Designing a minibinder for a Caulobacter AraC effector-binding domain protein

The target was an AraC effector-binding domain-containing protein from Caulobacter, possibly a single domain of it. Its site combined hydrophobic loop and strand residues with a helix bearing a tyrosine and charged side chains.

Target sequence: MTHSAHPPPALTGEPRIEQSPPLRLVGLARDYALDDPGMLAALPRQWAEFAPRMLGLAHQGTLVAFGVALPTNDPSRLRYMAAVPASPGPQPEDLEVLDLPAGSYLVHPHLGHVSTLYRTVEGACAGLEAPAGKPGFLEYYGPGFDPETGLGDLEVWTPLEDQR

Starting 81-residue binder: MKKDFDYAILHLVIYAAITEVKNLEDEELLEKWREIIKAFKKADGDKDKYKKVRKALRELFERIDEKIEELLEEEEEEEEE

Predicted structure:
Amino acid sequence: MTHSAHPPPALTGEPRIEQSPPLRLVGLARDYALDDPGMLAALPRQWAEFAPRMLGLAHQGTLVAFGVALPTNDPSRLRYMAAVPASPGPQPEDLEVLDLPAGSYLVHPHLGHVSTLYRTVEGACAGLEAPAGKPGFLEYYGPGFDPETGLGDLEVWTPLEDQR
Amino acid sequence: MKKDFDYAILHLVIYAAITEVKNLEDEELLEKWREIIKAFKKADGDKDKYKKVRKALRELFERIDEKIEELLEEEEEEEEE
Repeated sequence: MTHSAHPPPALTGEPRIEQSPPLRLVGLARDYALDDPGMLAALPRQWAEFAPRMLGLAHQGTLVAFGVALPTNDPSRLRYMAAVPASPGPQPEDLEVLDLPAGSYLVHPHLGHVSTLYRTVEGACAGLEAPAGKPGFLEYYGPGFDPETGLGDLEVWTPLEDQR
Repeated sequence: MKKDFDYAILHLVIYAAITEVKNLEDEELLEKWREIIKAFKKADGDKDKYKKVRKALRELFERIDEKIEELLEEEEEEEEE
């Protein structure tokens, strides 16, 4: 007696190409060893550390957030930034600022719980190389994302190579 | 270049999968996960071997989803009693 379609409905929706204006992000960046199992508990703690700062950084009443995989010299390590779009003006000195130029992204919607977002990251990034000077990927947490349910408005953005 | 972005992403994804595997408390899934990380480390930059690791990882995702479905069906049967 089967309950649902087999295979299950896709966790990752059809990708689309989006043009992004320049983005200035402010947040907390941390380095992790990728083979350290403690990293997995540390990512939620990084967001919990950043969360009290997020509302003070947002101006428009609608909060969006980004998790940014930053390039490193050591591919066995991840630099990850928990961030929000910066408001105008100076930013706190204890936070990191990342400026992303205007550009194109391939955007994969994530249709499941945030705990499975890493699966959409795998699908979005498999076999690709990040363009020079850009993040490897961004997780986008949109205005409909509900941290209590872990659902809604989740996307993985991967930068596309620019050509003018 | 010894390792690249594809290595980093695959490394991240394999270790992120352990949370789902451990939450299900299923030894077959855990053993499959162990085989995947071992194969990943042995691949050591070999693109053809990474393709096999990704295939195994996606099969692990399918098995995780099957286990979740089984557990949900068990919950539905208990509620109907």

All structures and outcomes here were computed predictions, not measurements. Each round mutated the current lead, the best binder so far.

Round 1 paired Asp65Ser with Glu69Tyr in the binder's third helix. Asp65 had formed a salt bridge with target Arg119, and Glu69 a hydrogen bond to target Ser4. The pair was expected to hurt and was dropped. No reliable pose emerged, perhaps because both polar links were removed.

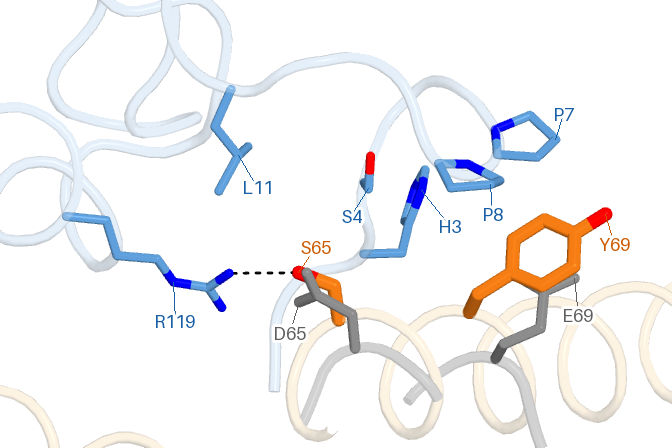
Asp65Ser and Glu69Tyr near target Ser4 and Arg119, with old side chains gray, new ones orange and target residues blue. Throughout, dashed lines are the polar contacts of just the one model drawn; the discussion ignores those that don't recur across predictions.

Round 2 tried Ala8Tyr in the first helix, where alanine only grazed target Leu34 and Pro75. By the model, this variant was more likely to bind, and it became the current lead. Tyr8 rested against target Leu34 and Leu78, probably covering hydrophobic surface that alanine had left exposed. Binder Arg54 also gained a salt bridge to target Glu122 and contact with Ala126.

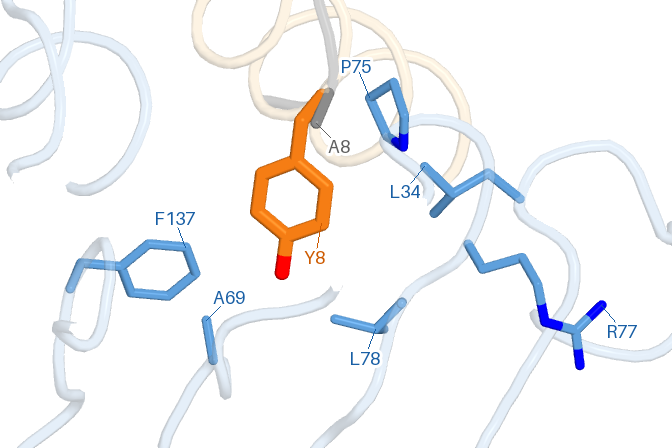
Ala8Tyr among target Leu34, Pro75 and Leu78.

Round 3 combined Ile9Asn and Phe61Arg. Ile9 had touched target Cys125 and Phe137, and Phe61 target Tyr118 and Arg119. Predicted binding became far less likely, and the binder could not be placed reliably. Polar replacements presumably suited these packing positions poorly, and arginine may have repelled target Arg119.

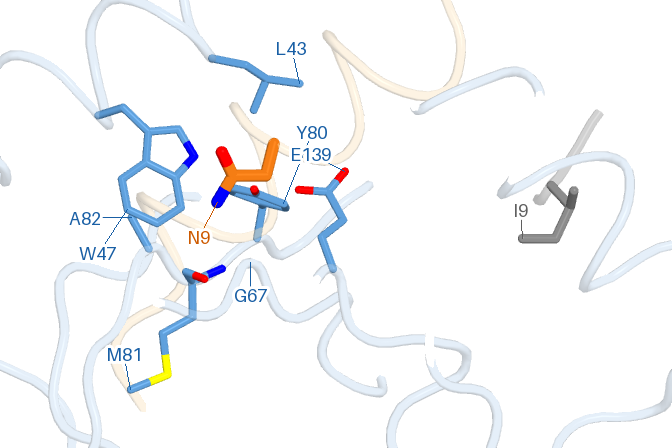
Ile9Asn overlaid on the earlier pose, with target Leu43, Trp47 and Tyr80.

Round 4 made Ala17Val, Arg54Glu and Glu69Met. Ala17 had lain against target Tyr118 and Arg54 had paired with target Glu122, while Glu69 now lacked a steady partner. The set was expected to hurt greatly. The pose was uncertain, but charge repulsion at position 54 and crowding at 17 were plausible causes.

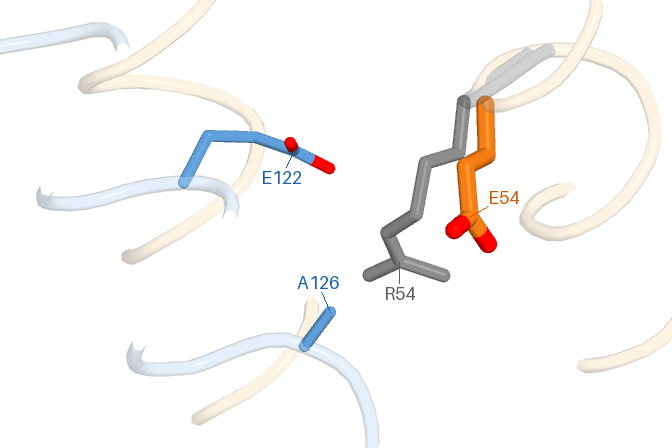
Arg54Glu overlaid on the earlier pose, with target Glu122 and Ala126.

Round 5 introduced Lys2Tyr, Asp4Asn and Ile64Lys. The old residues had only brushed the target, around Glu129, Pro75 and Arg119 respectively. The model judged binding far less likely and found no dependable pose. Such faint contacts did not explain the loss.

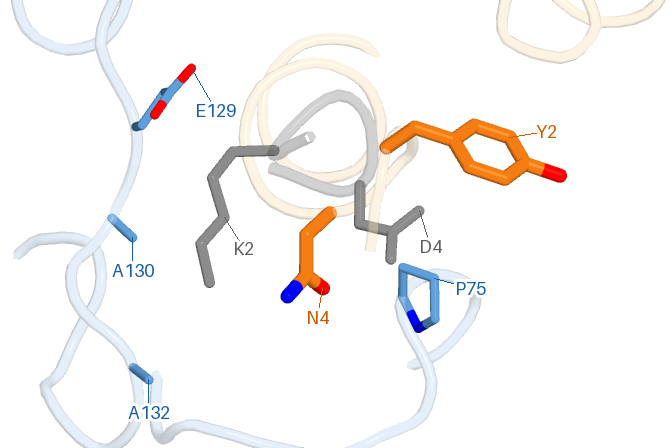
Lys2Tyr and Asp4Asn overlaid on the earlier pose, with target Pro75 and Glu129.

Round 6 tested Tyr15Leu, replacing a first-helix ring that lay against target Leu34 and Asp35. This mutation was expected to hurt badly, and the pose became uncertain. Leucine probably lacked the reach and flat face suited to this partly polar loop.

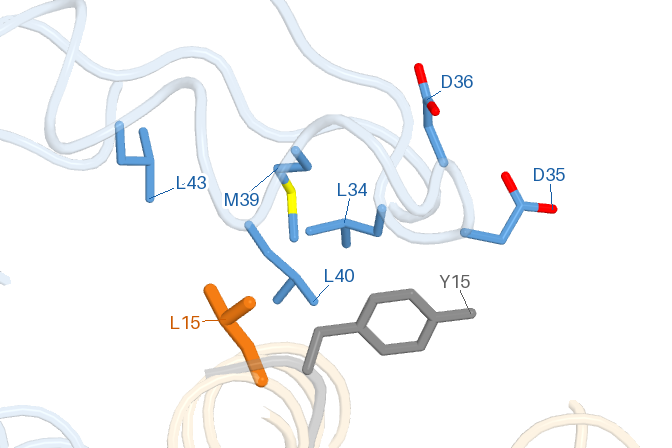
Tyr15Leu overlaid on the earlier pose, with target Leu34 and Asp35.

Round 7 made Ala17Leu alone, where alanine met target Tyr118. The variant was less likely to bind, by the model, and had no clear placement. There seemed to be little room beside the target's ring.

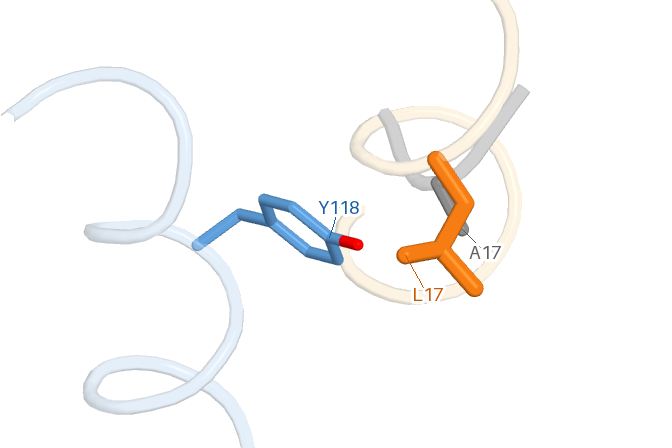
Ala17Leu overlaid on the earlier pose, with target Tyr118.

Round 8 exchanged acids through Asp4Glu and Glu69Asp. Asp4 had skimmed target Pro75, and Glu69 had no lasting contact. Binding was predicted to be much less likely, with no trustworthy pose. Both charges were preserved, and the contacts offered no explanation.

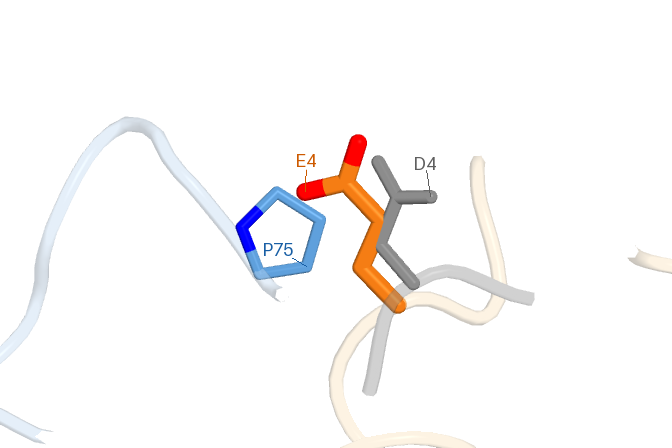
Asp4Glu overlaid on the earlier pose, with target Pro75.

Round 9 combined Asp4Ser, at that same lightly touching position, with Phe5Tyr. Phe5, in a binder loop, had nestled against target Cys125, Leu128, Glu129, Ala130 and Gly136. The pair was expected to help and was carried forward. Tyr5 kept most of that packing and hydrogen-bonded to the backbone of target Gly136, while Ser4 made no steady contact. Either the new bond or the removal of a charge could have contributed.

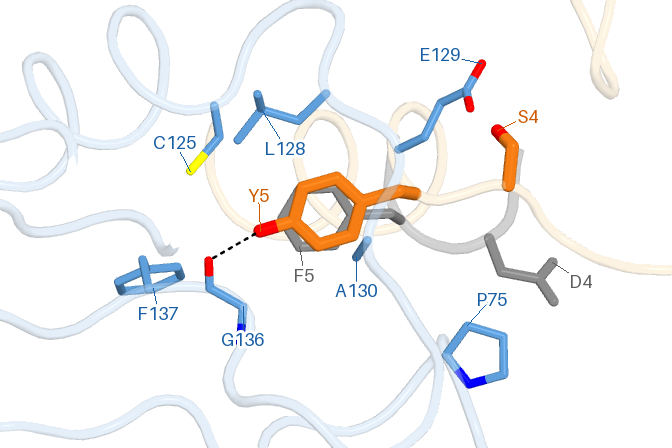
Phe5Tyr and Asp4Ser with target Pro75, Cys125 and Gly136.

Round 10 applied Tyr5Trp to that hydrogen-bonding ring, plus Asn23Ser and Asp48Glu at positions without steady target contacts. The model rated this variant less likely to bind. Trp5 reached target Phe137 but lost the Gly136 hydrogen bond, and binder Tyr7 and Leu12 lost touch with target Pro75 and Leu34 respectively. The larger ring may have shifted the first helix.

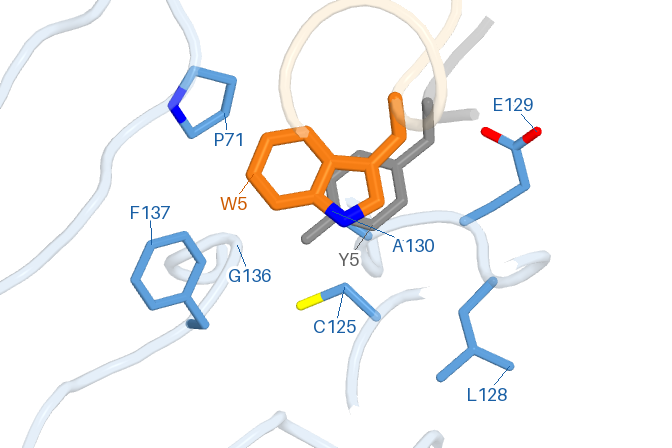
Tyr5Trp with target Ala130, Gly136 and Phe137.

Round 11 paired Tyr5Trp with Ala17Met, changing the residues that met target Gly136 and Tyr118. Together they were expected to hurt severely. Trp5 extended to target Pro71 and Leu78, and Met17 stayed against target Tyr118, but the losses described in round 10 recurred. Two larger side chains may have been hard to seat together.

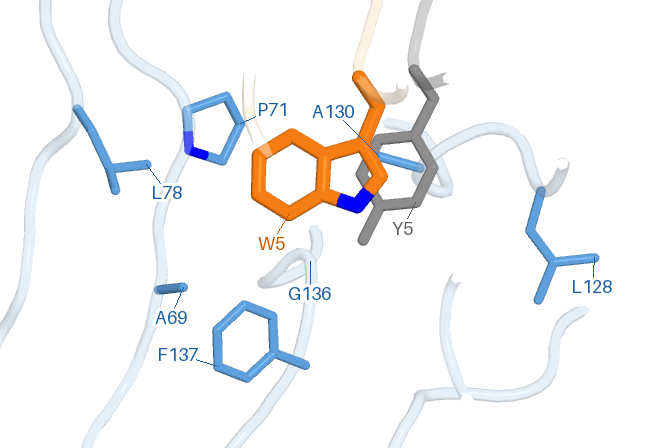
Tyr5Trp with target Pro71, Leu78 and Phe137.

Round 12 tried Ala17Met, again beside target Tyr118, with Leu72Met and Glu80Asn, both outside the interface. By the model, binding was less likely. Met17 touched only the same tyrosine, so the contacts revealed little, although the result fitted a preference for alanine there.

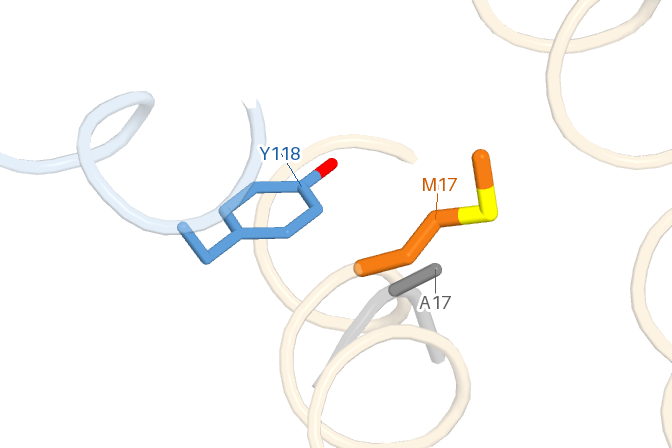
Ala17Met beside target Tyr118.

Round 13 made Tyr8His, Glu20Gln and Leu57Phe. In the current lead, Tyr8 touched target Leu34 and Pro75, Glu20 hydrogen-bonded to target Tyr118 and paired with Arg119, and Leu57 grazed target Glu122. The trio was expected to hurt greatly and gave no reliable pose. Neutral glutamine could not keep the salt bridge, one of several possible causes.

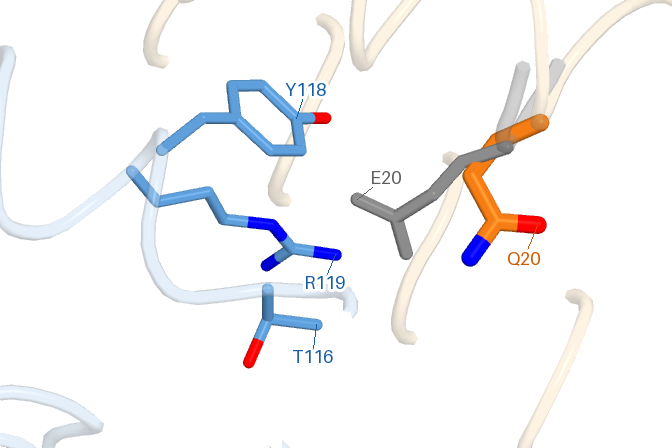
Glu20Gln overlaid on the earlier pose, with target Tyr118 and Arg119.

Round 14 combined Asp6Glu and Tyr8Thr. Asp6 had lightly touched target Gly127 and Leu128, while Tyr8 lay against target Leu34 and Pro75. The variant was far less likely to bind, by the model. Thr8 hydrogen-bonded to the backbone of target Pro75, but Glu6 found no steady partner and binder Arg54 lost its salt bridge to target Glu122. These losses may have outweighed the new bond.

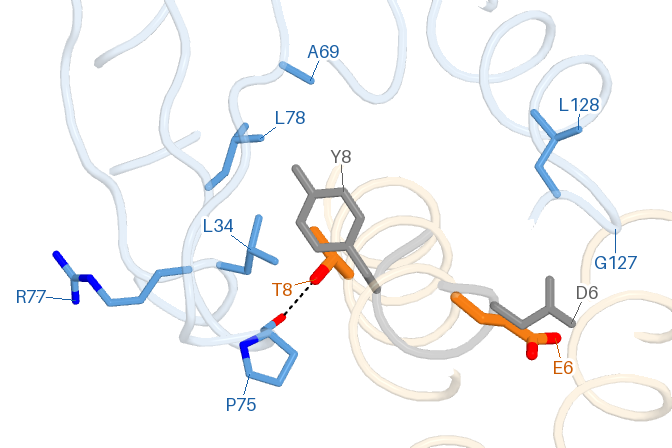
Tyr8Thr and Asp6Glu with target Leu34, Pro75 and Gly127.

Round 15 brought together Tyr5Trp and Tyr8Thr, replacing the rings beside target Gly136 and Leu34. This combination was expected to help, and it became the current lead. Trp5 spread across target Pro71, Leu78, Glu129, Ala130, Gly136 and Phe137, while Thr8 touched target Leu34 and hydrogen-bonded to the Pro75 backbone. Both mutations had appeared in losing variants, suggesting that the smaller residue at position 8 made room for tryptophan. Neither was tested alone, so this remained an inference.

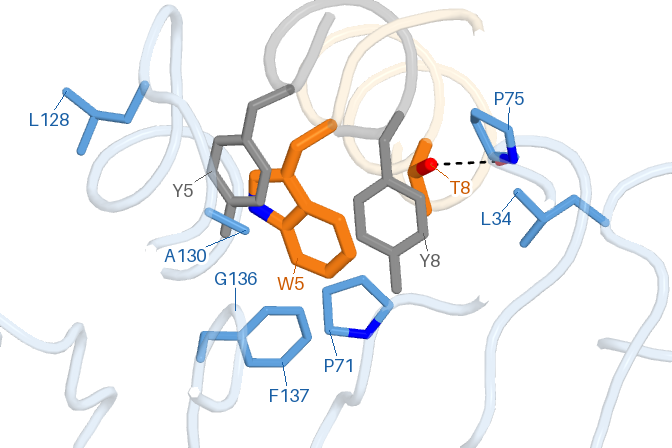
Tyr5Trp and Tyr8Thr with target Leu34, Pro71, Pro75 and Phe137.

Round 16 introduced Ala16His, Leu72Met and Glu73Arg. Of the old residues, only Ala16 had steadily touched the target, at Tyr118. Predicted binding became more likely, and all three mutations were kept. His16 spanned target Tyr118 and Leu40, while Met72 and Arg73 stayed outside the interface. Binder Met1 also gained a backbone hydrogen bond with target Ala132. Histidine's longer reach was a plausible contributor, though it was not isolated.

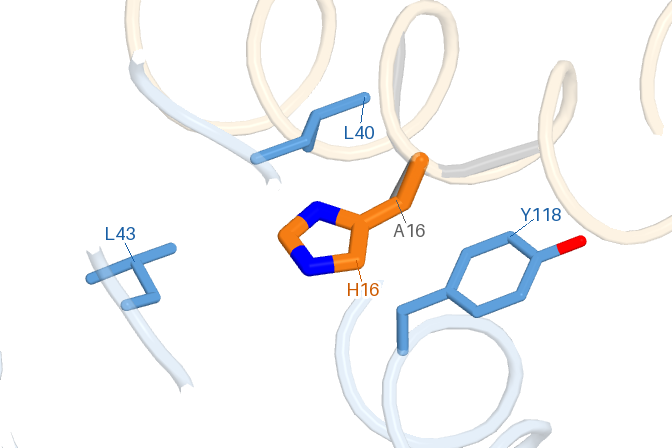
Ala16His with target Leu40, Leu43 and Tyr118.

Round 17 made Lys2Tyr, Trp5Ser and Phe61Trp. Lys2 had formed a salt bridge with target Glu161, Trp5 had sat among target Ala69, Leu70, Pro71, Leu128 and Gly136, and Phe61 had touched target Tyr118 and Arg119. The set was expected to hurt badly. The binder adopted a different pose, with Trp61 against target Ala48, Ala51 and Pro52, perhaps because it had lost both an aromatic anchor and a salt bridge.

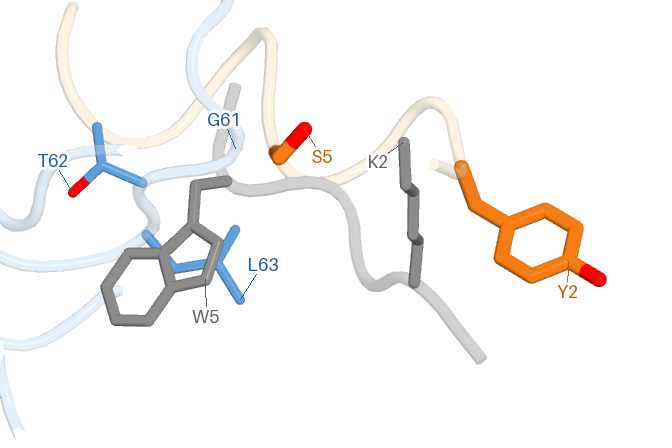
Trp5Ser and Lys2Tyr with target Gly61, Thr62 and Leu63, the old binder overlaid on the new pose.

The best design came from round 16. It carried Asp4Ser, Phe5Trp, Ala8Thr, Ala16His, Leu72Met and Glu73Arg, had a confidently predicted interface, and was far more likely to bind than the start, by the model.

Final sequence: MKKSWDYTILHLVIYHAITEVKNLEDEELLEKWREIIKAFKKADGDKDKYKKVRKALRELFERIDEKIEELMREEEEEEEE

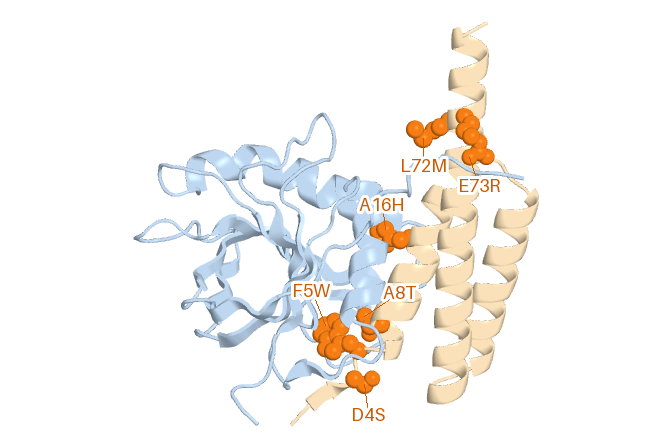
The whole final complex, with the target pale blue, the binder pale orange and side chains differing from the start as orange spheres.

Against this target, the predictions favored a hydrophobic center, with binder Ile9 and Leu12 against target Phe137, and binder Val13 and Phe61 against target Tyr118. They favored an aromatic residue at binder position 5, best as tryptophan paired with a small hydrogen-bonding threonine at 8, and accommodated histidine at 16. Around this center, the preferred design matched charges: binder Glu20 and Asp65 with target Arg119, binder Arg58 with target Glu122, and binder Lys2 and Lys47 with target Glu161 and Glu129 respectively.

The clearest changes to avoid, by the model, were enlarging binder Ala17 and replacing Tyr15 with leucine. Combined mutations also argued, less directly, against polar residues at binder positions 5, 9 and 61, and against removing or reversing the charges that faced the target.